# Changes to a minibinder against an anti-sigma factor antagonist

The target is an anti-sigma factor antagonist from unclassified bacteria.

Target sequence: MEFKLEERSQGDVVVLDVRGNLDVQSAPTLKVRLDSLVNFGHQKIVLNLSDVGFIDSTGVGSLIYAQKIINPIKGGLRIIGITPRNLNVFSVMNLTDVFSIMKTEEAAVGSFHRDDSTVH

Starting binder sequence: DEEEEELELIRRFRGSEAGKRFMRRNRPRLRYLLENPDDDDEIVEYFKEAEEELEIEMARAARAAEEAEQ

In silico complex, binder last:
């Protein structure tokens, strides 16, 4: 199974669908895509991890990196779809309080709904 | 299958006293690294160490369960 990233838009929110494992081989690909999104001015990013089977230490590092490069004042990072296995690993490693983990794409996109989502 | 077996081991460890001590021991380390975010390599190394510690503690728990069964 090849590592794959697919972008979708929900208004001014980018949803990035991640498929495969997040590890030493795939983390650079994720980092490059996130750098591109931020460089193009995207500030509201949702990572969908529902098709991510395995996340190792390098993969966690890429998620911390994502958290750092996305300006939390203008938007931020949201995580959805994390598998029960990965969520329990996150809990054991004290990561559940570090990331904004949400149950649904609707909740994640909605968490960015402040007055700025109604520019028009 | 293998993924479900791993999940059950992680859940068991998380709820155990050993798992709670592991989480409590490591929380201050993580907080310090996140408050001093200049070194991405140090954060990756922390999680690599935490992964190794987790594997050791899960193996210890599995051995203890086998011995109690005997």
């Amino acid at each position: 199974m090849e590592f794959k990233l697919e972008e979708r838009s929900q208004g001014d929110v980018v949803v990035l669908d991640v498929r495969g494992n997040l590890d030493v081989q795939s983390a650079p690909t994720l980092k490059v895509r996130l750098d591109s999104l931020v460089n193009f001015g995207h500030q509201k990013i949702v990572l969908n991890l529902s098709d991510v089977g395995f996340i190792d230490s390098t993969g966690v590092g890429s998620l911390i990196y994502a958290q750092k490069i996305i300006n939390p004042i203008k938007g931020g990072l949201r995580i959805i779809g994390i598998t029960p296995r990965n969520l329990n690993v996150f809990s054991v490693m004290n990561l559940t309080d570090v990331f904004s983990i949400m149950k649904t794409e609707e909740a994640a996109v909605g968490s960015f709904h402040r007055d700025d989502s109604t520019v028009h | 299958d293998e993924e479900e077996e791993e999940l059950e081991l992680i859940r068991r460890f998380r709820g155990s006293e050993a798992g709670k001590r592991f989480m409590r021991r490591n929380r201050p380390r993580l907080r310090y690294l996140l408050e001093n975010p200049d070194d991405d390599d140090e954060i990756v190394e922390y999680f690599k160490e935490a992964e190794e510690e987790l594997e050791i503690e899960m193996a210890r728990a599995a051995r203890a369960a086998e011995e109690a069964e005997q």

Every structure and binding outcome described here comes from computation, and none has been measured.

## 1. p.Glu51Met

With p.Glu51Met, predicted binding goes up sharply. In binder helix 3, glutamate lies against target Asp56 and Ser57 and hydrogen-bonds to the Ser57 backbone. Methionine gives up that bond, keeps both neighbours and reaches target Met93, which binder Phe22 now also touches. Covering this nonpolar patch is probably worth more than the hydrogen bond. The mutant becomes the working design.

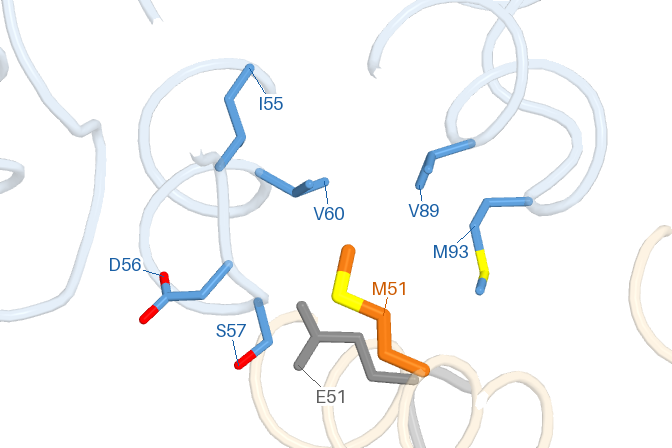
The p.Glu51Met site, with the old side chain gray, the new one orange, and target residues including Asp56, Ser57 and Met93 blue. Only one of the repeated predictions is pictured each time, with dashes for its possible hydrogen bonds; the text goes by what most predictions agree on, which may be fewer bonds.

## 2. p.Glu6Val/p.Asn26Leu

Carrying p.Glu6Val/p.Asn26Leu, the binder is predicted to underperform the working design by a wide margin. Valine in helix 1 cannot keep glutamate's salt bridge to target Arg85. In helix 2, asparagine only grazes target Asn94, and leucine merely adds faint contact with Val92 and Met93. The two effects cannot be separated, and neither change is kept.

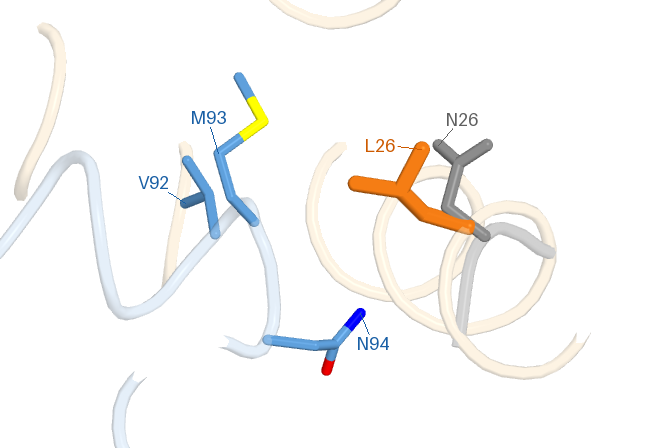
Binder p.Asn26Leu beside target Val92, Met93 and Asn94.

## 3. p.Asn26Ser

Modelled affinity after p.Asn26Ser is greatly reduced. Both side chains only brush target Asn94, so the contacts do not explain the loss. Binder Asn26, which stays, may help to shape helix 2.

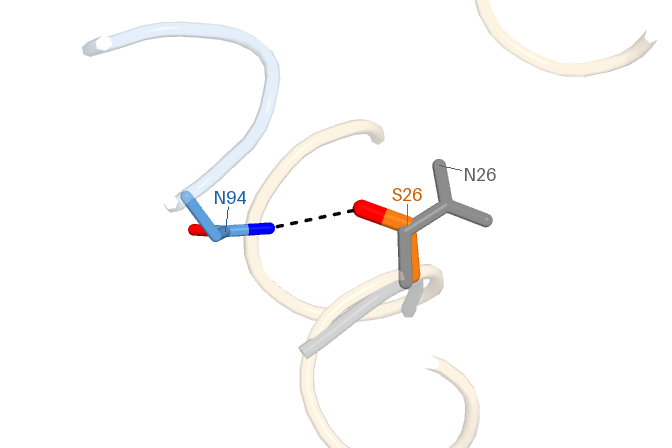
Binder p.Asn26Ser beside target Asn94.

## 4. p.Phe13Leu/p.Arg27His/p.Leu34Met

With p.Phe13Leu/p.Arg27His/p.Leu34Met, computed binding deteriorates severely versus the working design. Beforehand, binder Phe13 rests on target Val92, binder Arg27 hydrogen-bonds to target Asn94, and binder Leu34 meets target Ile64 and Val98. The mutant cannot be placed reliably on the target and is dropped. Disturbing these separate supports together may be too much, but no single change can be blamed.

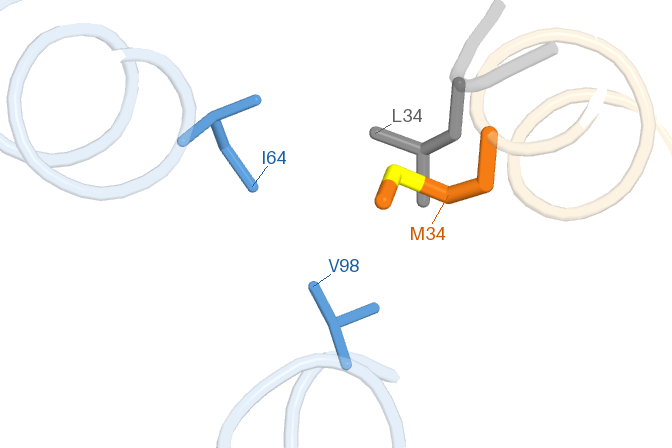
Binder p.Leu34Met with target Ile64 and Val98.

## 5. p.Arg27Lys

In the modelled complex, p.Arg27Lys is a roughly affinity-neutral change. Lysine still lies along target Asn94, but trades arginine's hydrogen bond there for a salt bridge to target Asp97. Either long, positively charged side chain seems to serve. The working design keeps arginine.

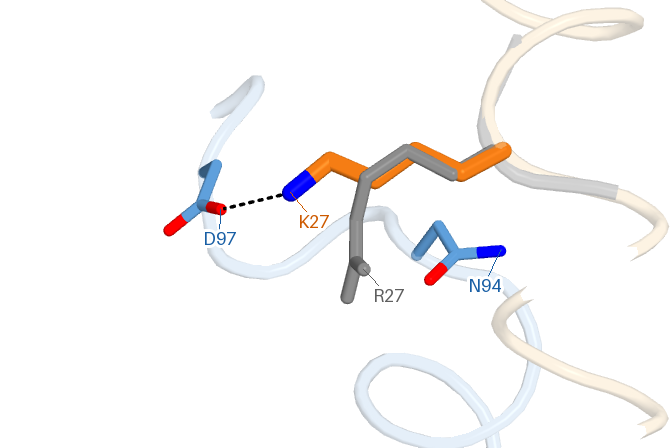
Binder p.Arg27Lys with target Asn94 and Asp97.

## 6. p.Glu6Ala/p.Phe47Leu

The expected effect of p.Glu6Ala/p.Phe47Leu is that binding gets stronger. Alanine replaces the salt bridge to target Arg85 with simple packing. In helix 3, phenylalanine spans target Ser57, Val60, Ile64, Met93 and Leu95, whereas leucine keeps only Ser57 and Val60. Meanwhile binder Glu3 gains contact with target Arg85, and binder Ile10 with target Val89 and Val92.

Smaller side chains may let helix 1 settle more closely, though the credit cannot be divided. The salt bridge lost in mutant 2 is evidently dispensable here. Both changes enter the working design.

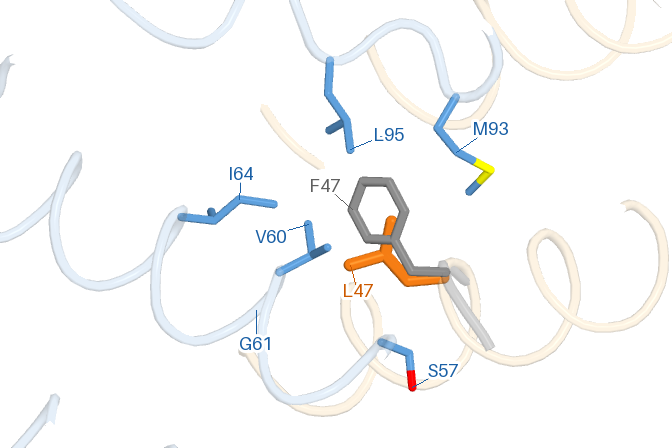
Binder p.Phe47Leu among target residues including Ser57, Val60, Ile64, Met93 and Leu95.

## 7. p.Arg27Tyr/p.Ala50Arg

With p.Arg27Tyr/p.Ala50Arg, predicted binding goes down steeply. In the working design, Arg27 lies against target Asn94 and Ala50 against target Met93. No dependable bound arrangement emerges for the mutant, which is set aside. A rigid ring replacing a flexible cation could be responsible, as could a bulky charge beside the methionine.

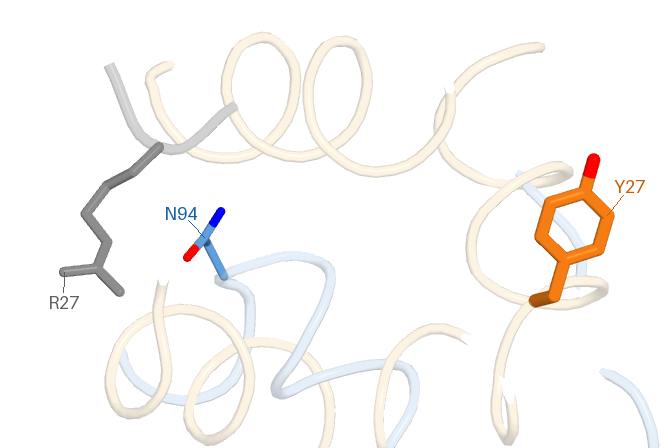
Binder p.Arg27Tyr, laid onto the working design's pose, near target Asn94.

## 8. p.Glu3Phe/p.Ile43Tyr/p.Ala50Arg

The binder with p.Glu3Phe/p.Ile43Tyr/p.Ala50Arg falls far short of the working design in predicted binding. The original residues touch target Arg85, Ile64 and Met93, respectively. Every replacement is larger, so crowding is plausible, but the mutant's placement is too uncertain to show it. It shares p.Ala50Arg with mutant 7, which raises suspicion without isolating a cause. Nothing is carried forward.

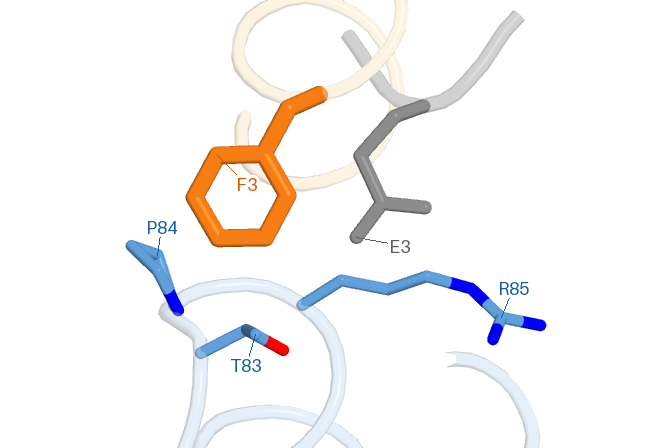
Binder p.Glu3Phe, laid onto the working design's pose, near target Thr83, Pro84 and Arg85.

## 9. p.Arg14Ala

Computed affinity after p.Arg14Ala is much reduced. From helix 1, arginine hydrogen-bonds to target Asn88 and leans on target Val92. Alanine has neither the reach nor the polar tip, and the mutant finds no well-defined position on the target. Since this change stands alone, it suggests that binder Arg14 is an anchor. Arginine is retained.

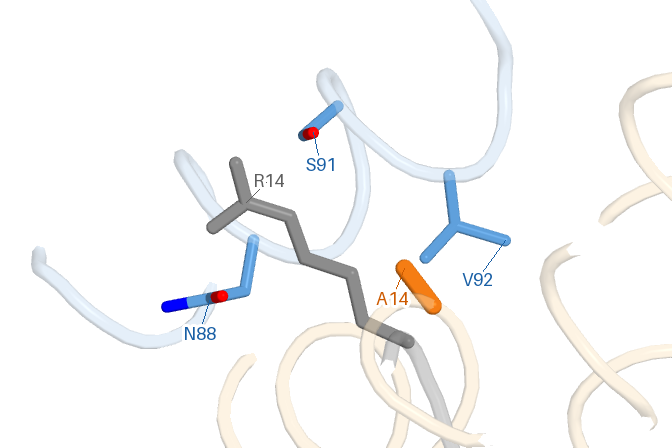
Binder p.Arg14Ala, laid onto the working design's pose, near target Asn88, Ser91 and Val92.

## 10. p.Leu30Thr/p.Asp40Glu/p.Lys48Arg

With p.Leu30Thr/p.Asp40Glu/p.Lys48Arg, modelled binding deteriorates greatly. Threonine keeps leucine's contact with target Asn94 and adds a hydrogen bond to the target Met93 backbone. Glutamate loses aspartate's salt bridge to target Lys68 and only skims Thr58, while arginine loses lysine's faint touch on target Ser57.

The binder also shifts, and its Glu3, Ala6 and Leu7 all leave target Arg85. The new hydrogen bond apparently cannot repay these losses, and the mutant is discarded.

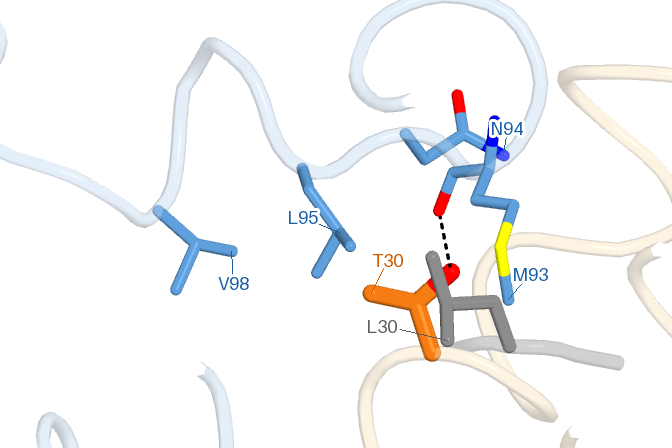
Binder p.Leu30Thr with target Met93, Asn94, Leu95 and Val98.

## 11. p.Glu55Ala

After p.Glu55Ala, binding is expected to be neither appreciably stronger nor weaker. Neither residue at this helix 3 position makes lasting contact with the target, which probably explains the indifference. The change is not adopted.

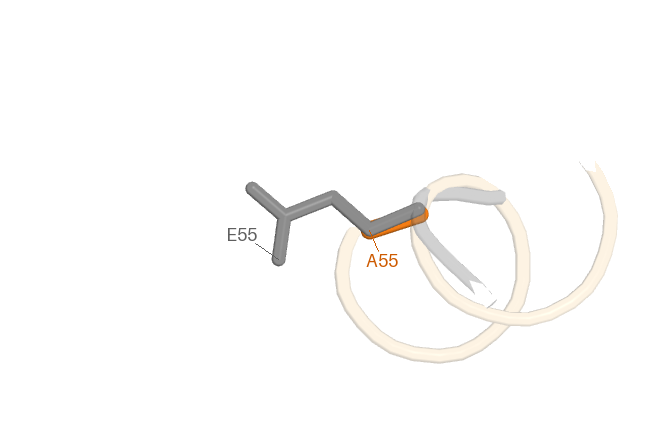
Binder p.Glu55Ala, with no target residue near enough to draw.

## 12. p.Leu7Ala/p.Met23Lys/p.Leu33Val

With p.Leu7Ala/p.Met23Lys/p.Leu33Val, predicted binding goes up. In helix 2, lysine preserves methionine's contact with target Val92 and the backbone hydrogen bond to target Asn94, and adds a hydrogen bond to the target Ser91 backbone. Alanine in helix 1 lets go of target Pro84 but stays on Arg85. Binder position 33 has no persistent target contact before or after.

Elsewhere, binder Ile10 gains target Arg85 as binder Glu3 loses it, and binder Ile10 and Leu54 leave target Val92. Lysine's nonpolar stem and hydrogen-bonding tip offer a plausible reason for the gain, but that change is not tested alone. All three enter the working design.

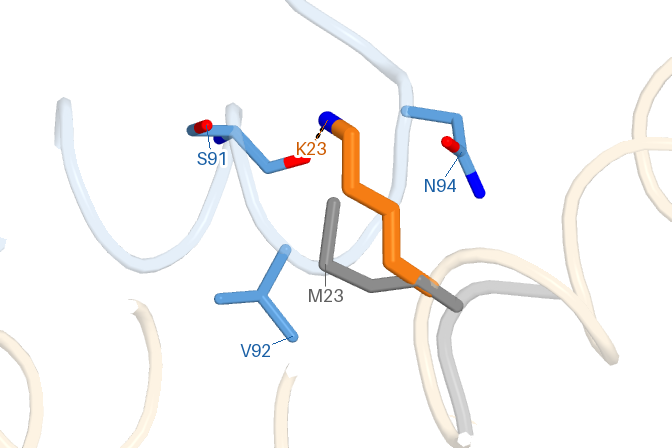
Binder p.Met23Lys with target Ser91, Val92 and Asn94.

## 13. p.Lys48Arg

With p.Lys48Arg, the binder is predicted to perform much like the working design. Both cations only graze target Ser57, and lysine stays. This suggests that the loss in mutant 10 owes more to its other changes, although the background now differs.

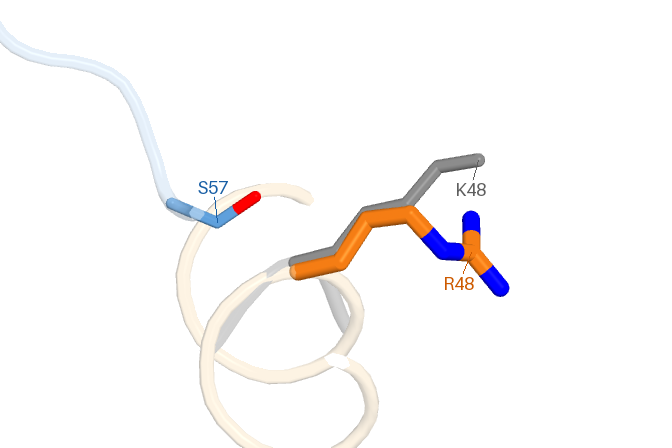
Binder p.Lys48Arg beside target Ser57.

## 14. p.Ala50Arg/p.Glu69Ala

Predicted affinity after p.Ala50Arg/p.Glu69Ala is sharply reduced. Binder Ala50 now scarcely reaches target Met93, whereas arginine presses against it, and binder Lys23 gains contacts with target Ser91 and Asn94. Binder position 69 has no stable target contact in either form. The added contacts do not account for the loss, and both changes are dropped.

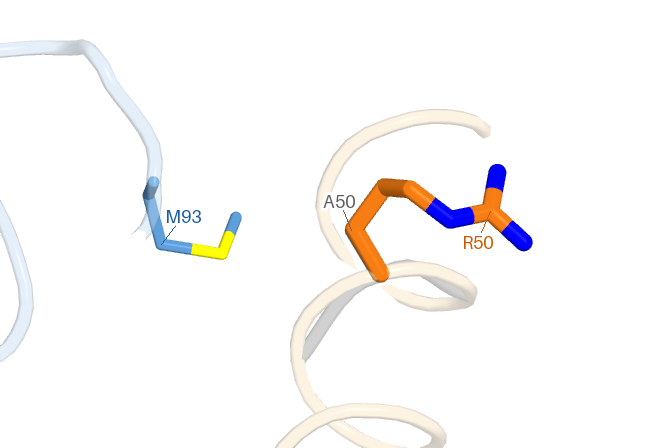
Binder p.Ala50Arg beside target Met93.

## 15. p.Arg27Lys

With p.Arg27Lys in the present background, computed binding holds about steady. Lysine stays against target Asn94 without the hydrogen bond, this time forming no salt bridge. Binder Lys23 gains a hydrogen bond to target Ser91, while binder Pro37 loses its backbone bond to target Lys68. Together with mutant 5, this suggests that arginine's particular hydrogen bond is optional. The working design is unchanged.

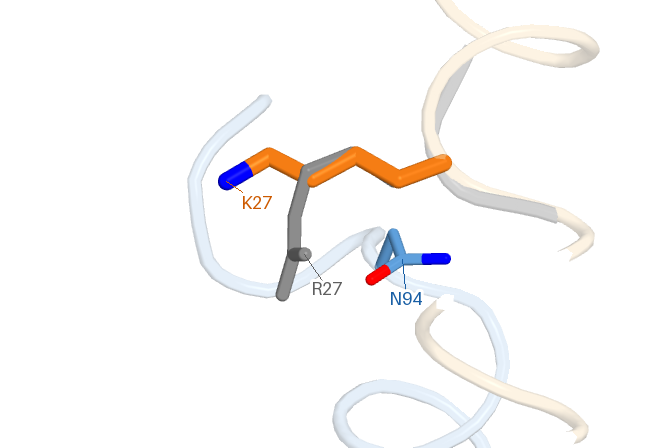
Binder p.Arg27Lys beside target Asn94.

## 16. p.Arg12Ser/p.Asn26Gly/p.Lys48Arg

In the modelled complex, p.Arg12Ser/p.Asn26Gly/p.Lys48Arg is a strongly affinity-reducing combination. The changed positions have little or no target contact before or after. However, target Asn94 loses its backbone hydrogen bond with binder Lys23 and its packing with binder Arg27 and Leu30. Flexible glycine may loosen helix 2, consistent with the sensitivity seen in mutant 3, though p.Arg12Ser could contribute. The mutant is not kept.

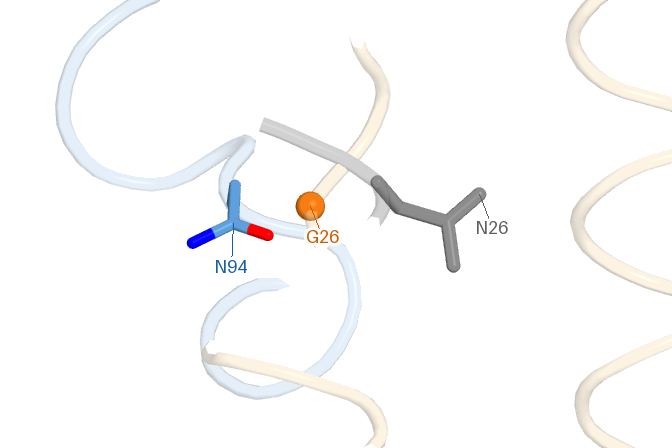
Binder p.Asn26Gly beside target Asn94.

## 17. p.Ala50Arg

The expected effect of p.Ala50Arg alone is that binding gets weaker. Arginine again makes fuller contact with target Met93 than alanine does, and binder Lys23 again gains contacts with target Ser91 and Asn94. Binder Pro37 loses its backbone bond to target Lys68.

A large charged group probably suits the nonpolar methionine poorly. That fits mutants 7, 8 and 14, although their larger losses may also reflect their other changes. Alanine stays.

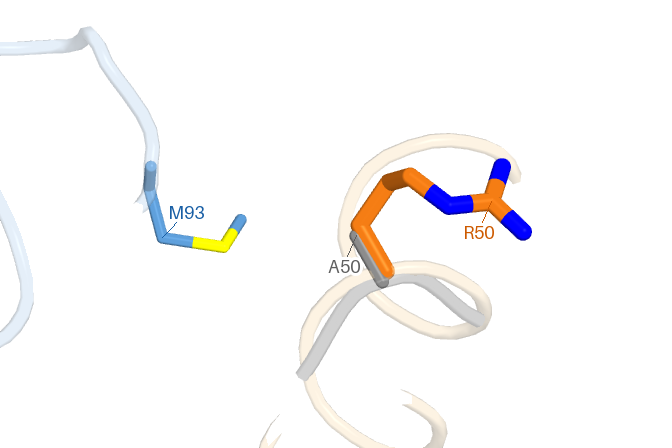
The lone p.Ala50Arg change with target Met93.

## 18. p.Glu2Arg/p.Lys48Arg/p.Ala62Asp

With p.Glu2Arg/p.Lys48Arg/p.Ala62Asp, predicted binding stays about where it is. Binder positions 2 and 62 make no sustained target contact, and position 48 still only brushes target Ser57. Binder Arg27 gains a salt bridge to target Asp97 without evident benefit. These changes are not carried forward.

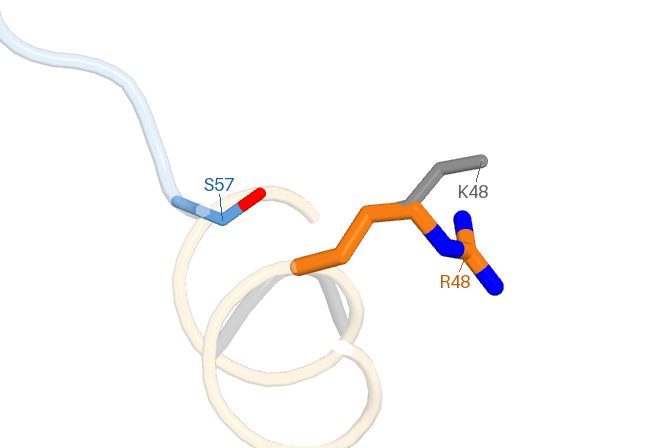
Binder p.Lys48Arg near target Ser57.

## The resulting design

The best design overall is mutant 12, which carries p.Glu6Ala/p.Leu7Ala/p.Met23Lys/p.Leu33Val/p.Phe47Leu/p.Glu51Met. It is predicted to bind far better than the starting binder, and its interface is modelled with confidence.

Final binder sequence: DEEEEAAELIRRFRGSEAGKRFKRRNRPRLRYVLENPDDDDEIVEYLKEAMEELEIEMARAARAAEEAEQ

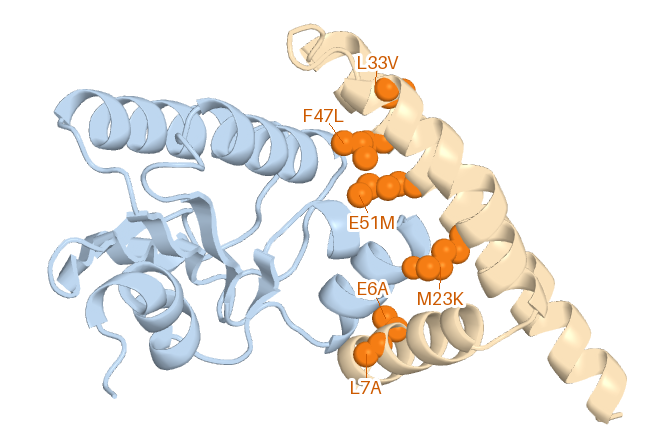
The whole final complex, with the target pale blue, the binder pale orange, and side chains that differ from the start as orange spheres.

## What this target wants from a binder

The predictions favor nonpolar cover for target Val92 and Met93, supplied by binder Phe13, Phe22, Met51 and Leu54. Methionine in place of glutamate at position 51 is the one gain traced to a single change. Binder Leu34, Ile43 and Leu47 extend the nonpolar face over target Val60, Ile64 and Val98. Near target Arg85, alanines at binder positions 6 and 7 work alongside Ile10, although they, like Leu47 and Lys23, are supported only as parts of combinations.

Around this face, the predictions favor long, positively charged binder side chains: Arg14 at target Asn88, Lys23 at the target Ser91 backbone, and arginine or lysine at position 27 against target Asn94. They also favor keeping binder Asn26, despite its slight contact, and less certainly Leu30 and Asp40, the partner of target Lys68.

They disfavor trimming binder Arg14 to alanine and replacing the small Ala50 with arginine. The changes tried at binder positions 2, 48, 55 and 62 offer no clear predicted gain. Added contact is no guarantee of improvement either: on this surface, it appears to help when the side chain's size and polarity suit the patch it meets.